Interviewer: A leucine in a loop of our target, a YafO family toxin from a Proteus type II toxin-antitoxin system, meets both chains of an antibody Fv.

The target sequence is: MTQISIHPDIEYKTIANEYAHLLKLWKEDNILSNYLGSNGRWENNAKLCQSLISKIHIRMPLEPGWNKKIPQIQRKSNHYLVCCQHWLYPNRYQIIAIMSPNAHEIAKTSFLAVLEKRAEEFQNNF

The starting Fv is: VH: QVQLQESGPGLVKPSQTLSLTCSFSGFSLTTSDYSVGWIRQPSGKGLEWLAHINYWDEKHYNPSLKSRLTISKDTSKNQVSLKITSVTAADTAVYFCARWDNFDYHYDSWGQGTLVTVSS VL: DIQMTQSTSSLSASVGDRVTITCRASQSIITVLNWYQQKPGKAVKLLIYWAKYLQSGVPSRFSGSGSGTDYTLTISSLQQEDFATYFCQQFRAMPITFGQGTKLEIK

Folding the sequences together gives this model.
């Protein structure tokens, strides 16, 4: 049974709460919302990758969802839902950030250290 | 306390430009938290969204009116302005400004509205 | 554009009644919908956001539900101060659009 929690200091809290339901449907039932896109494991950042942090491209409100015909891997956007998987309990995930707008530029900043800190807090919660 | 207040000319002649100003207090457009938008209501009709502007000066317009609308802000004065060119009787309405919450995506505070009548 | 339709323009009810106001979107909006209350001479007031969350300061007799294209605002026990016009508003896509409004008249 998939458990999705939300980091208490997250920015877009209402969006995070609603998209947690979309994430749970996808992880548990393989039902992919047209608001969820490509899932990356941050392969170009070893520290984030080793911390089990992934980025999921998302559509925000006021944007149309992706056409169902577009494969998930091709669904790219400049908004990320950032989550991490617990190292000990693989059915436990936490949404640790919504990077919006300009997620690509935010990913070049010290905000990545915030992601590492939030992931560490989650990983240490048993 | 969050307050917004519209000001406008009351009466405008056809073909002229309608200028509206929203003055607000209790928040500012100095962070990404908020946007300010304009909504109008013709007599006996529903609400029609016109435009909004955020702190990055990004502007969004109703496409049915886009060629006639200009939104701008003066962050230091806590003011947002809307201009509508080439007005007709169809532009007669109560005009509202409202604060948009960029995190929760709703208009959480509205002005009381100002009536603008377009008449020859 | 996403059209929002409130098929009932006017509704009469008595104090104490349970009242339901409906709103239909021309395409699925996946709960990205707000409800507002408009009274003569007063500023428009946000009641419900994201289809179901109650805005701070709004009485608990107000609630929202729905999914896909069909949404409802419910007042569980109507009070005299609830006579007003109620609008739904979608924020799934630009342009932002509102329903035509439902005027609630208290008998």
């Amino acid at each position: 049974m998939t458990q999705i929690s939300i980091h208490p200091d997250i920015e877009y809290k209402t969006i995070a709460n609603e998209y947690a339901h979309l994430l749970k449907l996808w992880k548990e039932d393989n039902i992919l919302s047209n608001y969820l896109g490509s899932n990356g494991r941050w392969e170009n950042n070893a520290k984030l990758c080793q911390s089990l942090i992934s980025k999921i491209h998302i559509r925000m409100p006021l944007e149309p969802g992706w056409n169902k015909k577009i494969p998930q891997i091709q669904r790219k956007s400049n908004h990320y839902l950032v989550c991490c998987q617990h190292w000990l309990y693989p059915n436990r995930y936490q949404i640790i950030a919504i990077m919006s707008p300009n997620a690509h530029e935010i990913a070049k900043t010290s905000f990545l250290a915030v992601l590492e800190k939030r992931a560490e807090e989650f990983q240490n919660n048993f | 306390q969050v307050q917004l207040q519209e000001s406008g000319p009351g009466l405008v002649k056809p073909s002229q430009t309608l200028s509206l100003t929203c003055s607000f207090s209790g928040f500012s457009l100095t962070t990404s938290d908020y946007s300010v938008g304009w909504i109008r209501q013709p007599s006996g009709k529903g609400l029609e969204w016109l435009a909004h502007i955020n702190y990055w000066d990004e502007k969004h317009y109703n496409p049915s009116l886009k060629s006639r609308l200009t939104i701008s802000k003066d962050t230091s004065k806590n003011q947002v302005s809307l201009k509508i060119t080439s007005v007709t009787a169809a532009d007669t309405a109560v005009y509202f400004c409202a604060r948009w919450d960029n995190f929760d995506y709703h208009y959480d505070s509205w002005g009381q509205g100002t009536l603008v009548t377009v008449s020859s | 554009d996403i059209q929002m339709t409130q098929s009932t323009s006017s509704l009469s009810a008595s104090v104490g009644d349970r009242v339901t106001i409906t709103c239909r979107a021309s395409q699925s909006i996946i709960t990205v919908l707000n409800w507002y209350q408009q009274k003569p001479g007063k500023a428009v007031k946000l009641l419900i956001y994201w289809a179901k969350y109650l805005q701070s300061g709004v009485p608990s007799r107000f609630s929202g539900s729905g999914s896909g294209t069909d949404y409802t605002l419910t007042i569980s026990s109507l009070q005299q101060e609830d006579f007003a016009t109620y609008f739904c508003q979608q924020f799934r896509a630009m342009p932002i659009t509102f329903g035509q409004g439902t005027k609630l008249e208290i008998k």

How are its mutants judged?

Designer: All structures and binding effects here are computed, not measured. Each mutant is compared with the working design, the best so far. Numbering runs sequentially along each chain rather than by an antibody scheme, and that leucine is target L62.

Interviewer: Is light-chain T31I a gain or a loss for binding, in your view?

Designer: Seemingly neither; the prediction is a wash. In CDR-L1, threonine only grazes target E18, while isoleucine packs against it. A nonpolar contact may be worth little beside a charged residue. Threonine stays.

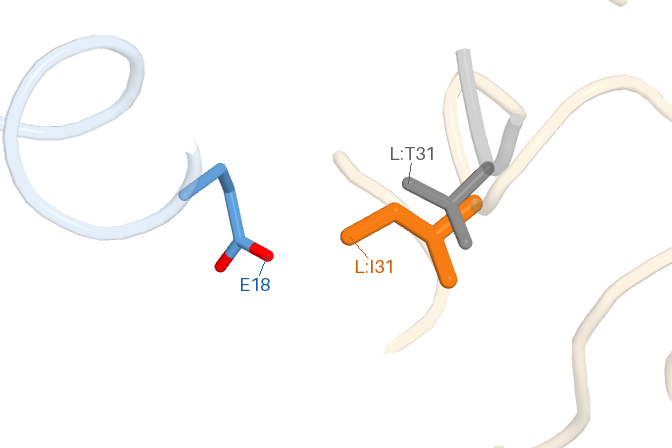
Light-chain T31I beside target E18, with the old side chain gray, the new one orange and target residues blue. Here and below, any dashes link polar atoms that lie close in one sampled model; the text follows the consensus of the predictions, so the two can differ.

Interviewer: Is the light-chain Y49N mutant a poorer binder than the working design?

Designer: Yes, it is predicted to be poorer. This framework tyrosine rests against T14 in a target helix. The mutant cannot be placed reliably, so I can only infer that small, polar asparagine fails to replace the ring's surface. We keep tyrosine.

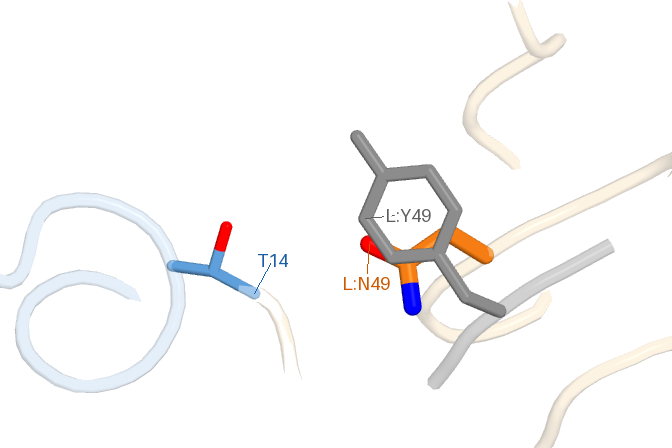
Light-chain Y49N beside target T14.

Interviewer: Suppose heavy-chain Y105V were present. Would this Fv become a poorer binder?

Designer: Yes, a poorer one is expected, so the edit is dropped. This CDR-H3 tyrosine spans the target's helical I15 and its loop residues P61 and L62. Valine is probably too short to bridge them, although the mutant's geometry is uncertain.

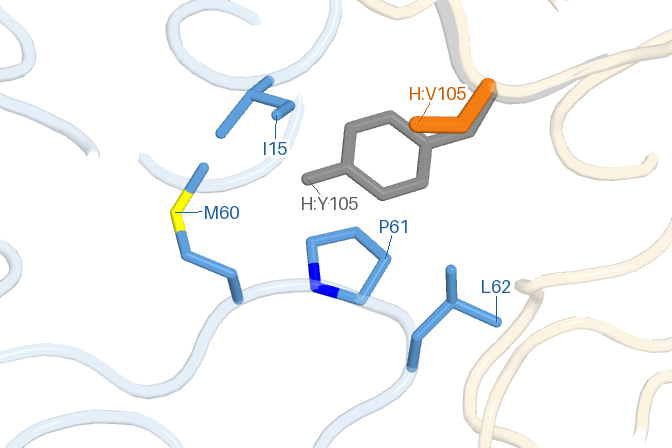
Heavy-chain Y105V, laid onto the earlier design's pose, with target I15, M60, P61 and L62.

Interviewer: Does the mutant with light-chain I30L and Y49S retain less affinity?

Designer: Yes, its predicted affinity is lower, and neither edit is kept. The CDR-L1 isoleucine lies against target Y35, and the tyrosine against target T14. Losing the ring would fit the asparagine result, but with paired edits and no dependable structure, I cannot divide the blame.

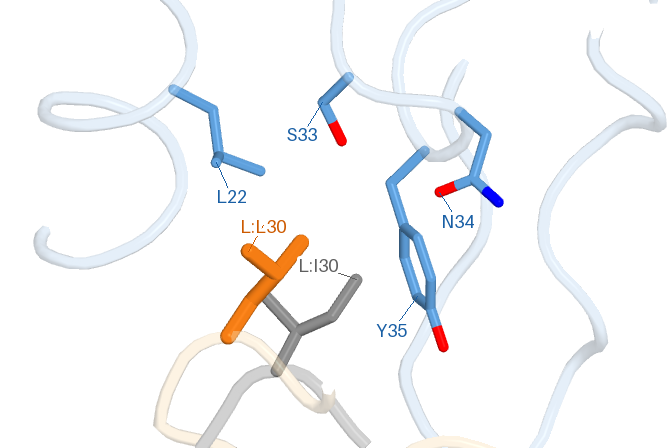
Light-chain I30L with target L22, S33, N34 and Y35.

Interviewer: Would light-chain W50Y be a step backward?

Designer: Yes, modelled binding worsens. This CDR-L2 tryptophan covers target T14, I15, E18 and P61. Where tyrosine would settle is unclear, but its smaller ring may be unable to cover helix and loop together. Tryptophan remains.

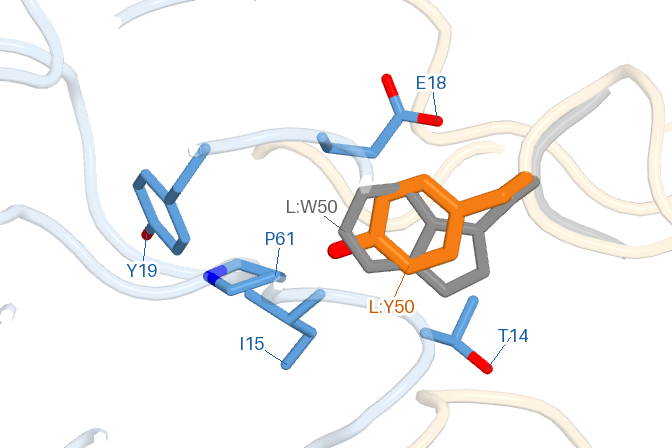
Light-chain W50Y with target T14, I15, E18, Y19 and P61.

Interviewer: Suppose light-chain Y53R and F91W were introduced. What would happen to binding?

Designer: It is predicted to weaken, so both are set aside. The CDR-L2 tyrosine touches target T14 and E18 and hydrogen-bonds to the latter. The CDR-L3 phenylalanine sits against target P61 and L62, sharing a backbone hydrogen bond with that leucine. Arginine could in principle pair with glutamate, but no trustworthy pose shows it, and either edit could be responsible.

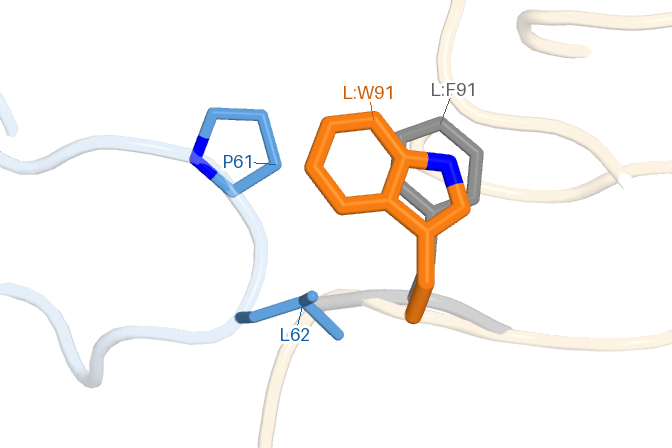
Light-chain F91W, laid onto the earlier design's pose, with target P61 and L62.

Interviewer: Would you call light-chain M94W a gain or a loss?

Designer: A large predicted gain. Both side chains pack against target L62 from CDR-L3, so the partner is unchanged. My inference is that a broad, rigid ring covers the leucine better than flexible methionine does. This mutant becomes the working design.

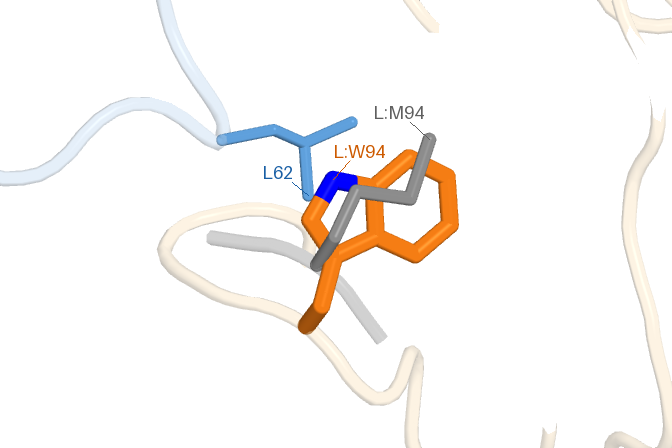
Light-chain M94W beside target L62.

Interviewer: Is the mutant with light-chain Y53T and R92Y a poorer binder than that?

Designer: Yes, far poorer by prediction. It gives up the tyrosine that engages target T14 and E18, along with a CDR-L3 arginine that packs against and hydrogen-bonds to target Y35 while its backbone bonds to target L62. The new contacts are unresolved, and the effects cannot be separated. Neither edit carries forward.

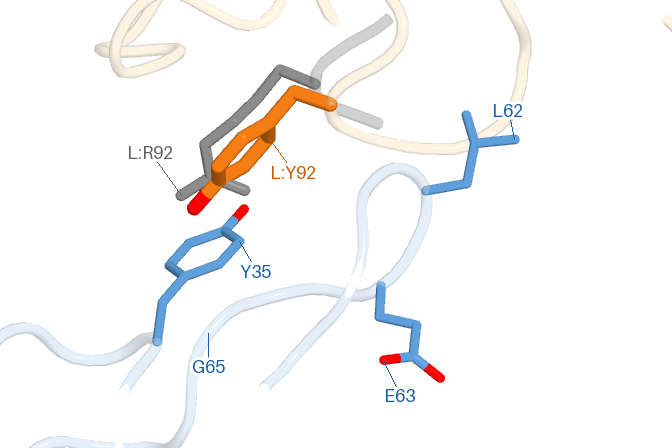
Light-chain R92Y with target Y35, L62, E63 and G65.

Interviewer: Suppose light-chain R92A and W94V were present. Would binding be poorer?

Designer: Yes, computed binding is much poorer. Alanine keeps the backbone bond to target L62 but loses target Y35. Valine still touches that leucine, presumably over less surface. Elsewhere, light-chain T31 gains a hydrogen bond to target E18 and light-chain I96 meets target L62, apparently without making up for the shortened side chains. Both edits are discarded.

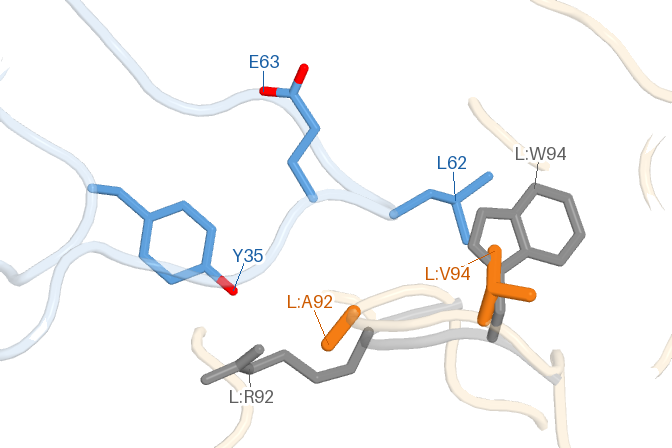
Light-chain R92A and W94V with target Y35, L62 and E63.

Interviewer: Does heavy-chain S32M with light-chain Y53S leave less affinity?

Designer: Yes, far less is predicted, so the working design stands. The CDR-H1 serine only brushes target P101, whereas the tyrosine packs on the target helix and bonds to its E18. The mutant has no reliable pose. Losing light-chain Y53 again accompanies a decline, which suggests it matters, though always alongside another edit.

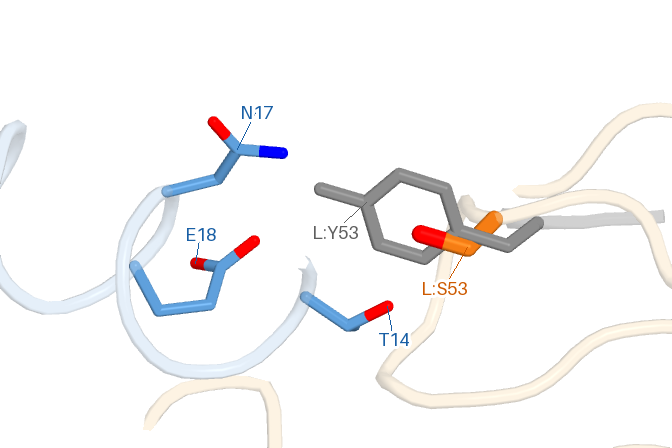
Light-chain Y53S with target T14, N17 and E18.

Interviewer: Would heavy-chain F103K plus light-chain R92K be a step backward?

Designer: No, a predicted step forward, and both join the working design. In CDR-H3, lysine packs against target Y12 as phenylalanine does, plausibly through its hydrocarbon stem. The light-chain lysine keeps the backbone bond to target L62 but loses arginine's contacts with target Y35. These contacts don't explain the gain, and neither edit can take sole credit.

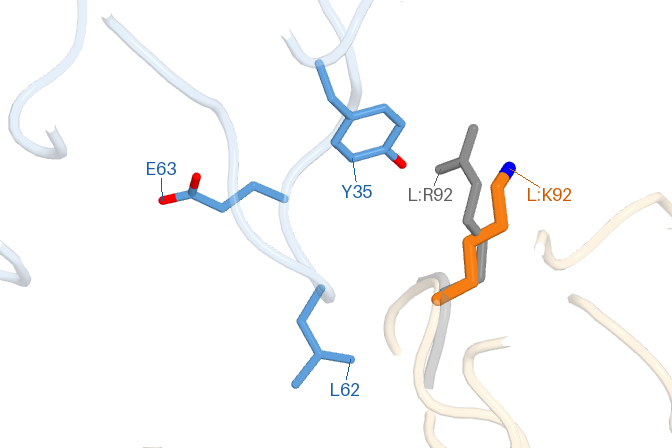
Light-chain R92K with target Y35, L62 and E63.

Interviewer: Suppose light-chain W94M were introduced now. What would happen?

Designer: Binding is expected to weaken sharply. Methionine still reaches target L62, yet this lone reversal shows that tryptophan's advantage persists alongside the new lysines. How the leucine is covered seems to matter more than whether it is touched. We keep tryptophan.

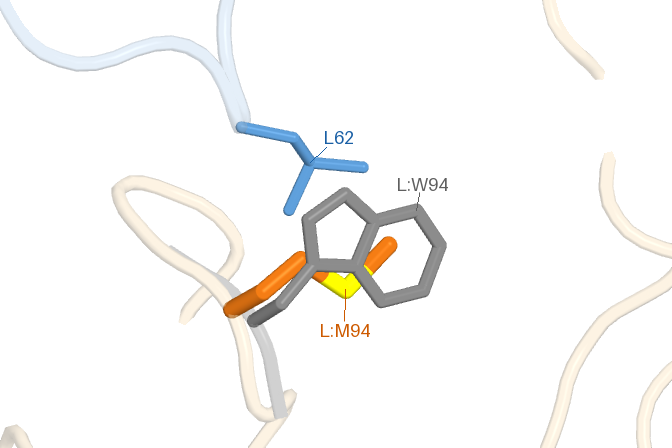
Light-chain W94M beside target L62.

Interviewer: Is heavy-chain W56E with light-chain W94Y a gain or a loss?

Designer: Neither, as modelled. In CDR-H2, tryptophan's packing against target P101 gives way to a glutamate that just skims target N102. The light-chain tyrosine maintains contact with target L62. Perhaps another aromatic ring serves there and the proline contact is dispensable, but opposing effects could also cancel. Neither edit is adopted.

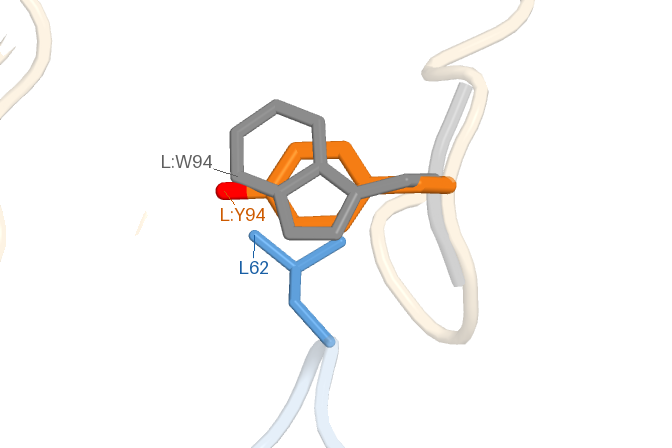
Light-chain W94Y beside target L62.

Interviewer: Is the light-chain Y49F mutant a poorer binder?

Designer: No, it is predicted to be equivalent. Phenylalanine lies against target T14 just as tyrosine does. Taken with the asparagine and serine mutants, this suggests that the ring matters and the hydroxyl adds little. The working design keeps tyrosine.

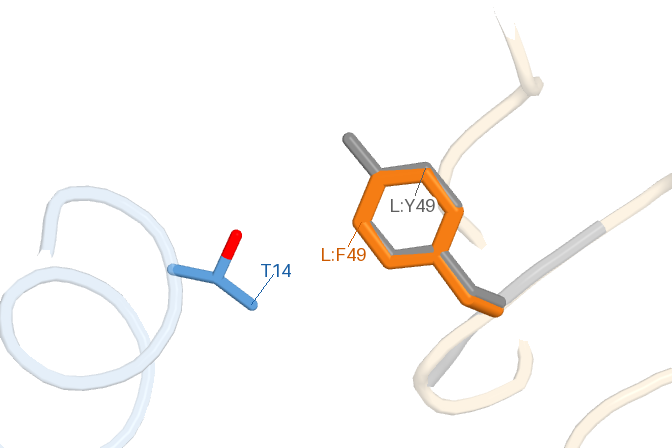
Light-chain Y49F beside target T14.

Interviewer: Suppose light-chain V32F were present. Would the Fv become a poorer binder?

Designer: No, a better one by prediction, and the edit is kept. The CDR-L1 valine hardly reaches target P61, whereas phenylalanine nestles against target Y19, Y35 and P61, probably filling unused space among those rings. Light-chain W50 also picks up target Y19 and light-chain K92 meets target Y35, though heavy-chain Y105 loses target I15.

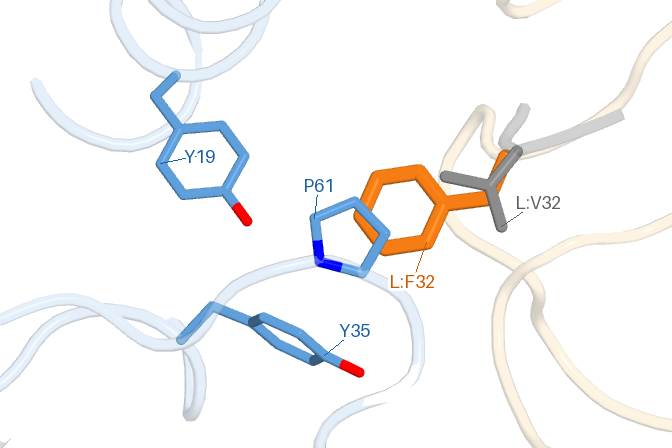
Light-chain V32F with target Y19, Y35 and P61.

Interviewer: On this working design, does light-chain T31I leave less affinity?

Designer: No, computed affinity is about the same. Here threonine hydrogen-bonds to target E18, and isoleucine trades that bond for packing. Light-chain W50 loses target Y19 and light-chain K92 loses target Y35, so those contacts may contribute little. Threonine is retained.

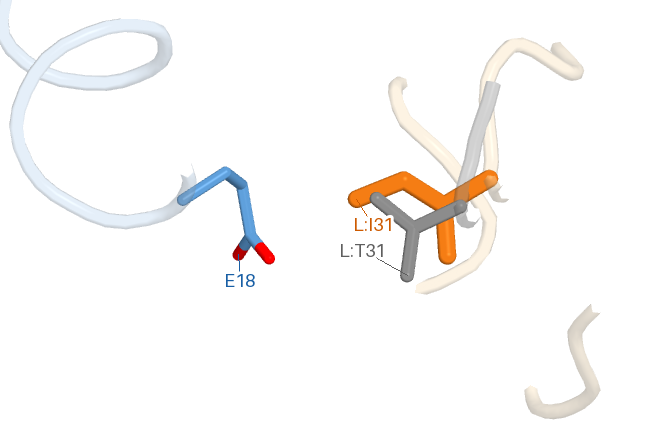
Light-chain T31I beside target E18.

Interviewer: Which design comes out best overall?

Designer: The one carrying heavy-chain F103K with light-chain V32F, R92K and M94W. It is predicted to bind far better than the start, and its interface is modelled with confidence.

Its sequence is: VH: QVQLQESGPGLVKPSQTLSLTCSFSGFSLTTSDYSVGWIRQPSGKGLEWLAHINYWDEKHYNPSLKSRLTISKDTSKNQVSLKITSVTAADTAVYFCARWDNKDYHYDSWGQGTLVTVSS VL: DIQMTQSTSSLSASVGDRVTITCRASQSIITFLNWYQQKPGKAVKLLIYWAKYLQSGVPSRFSGSGSGTDYTLTISSLQQEDFATYFCQQFKAWPITFGQGTKLEIK

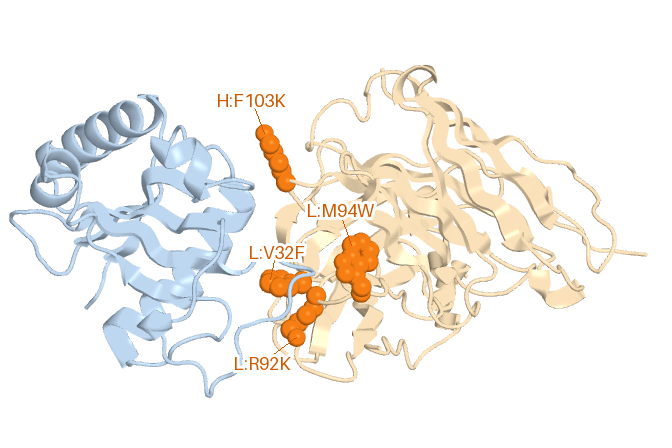
The whole final complex, with the target pale blue, the binder pale orange and side chains that differ from the start as orange spheres.

Interviewer: What does this target want from a binder?

Designer: The predictions favor aromatic cover around the target's P61 and L62 loop. That means tryptophan at light-chain 94, where tyrosine may also serve, phenylalanine at light-chain 32 and tyrosine at heavy-chain 105. Light-chain F91 and K92 hold the same loop through backbone hydrogen bonds.

Along the target helix, they favor tryptophan at light-chain 50, tyrosine or phenylalanine at light-chain 49, and probably tyrosine at light-chain 53. Heavy-chain D104 hydrogen-bonds to target T14 and light-chain K52 forms a salt bridge with target E18, though no mutant tests either. Lysines at heavy-chain 103 and light-chain 92 are favored as a pair, while light-chain 31 accepts threonine or isoleucine.

The predictions mainly argue against shrinking the rings that face this helix and loop, or exchanging them for small polar or aliphatic side chains, even ones that still touch the target.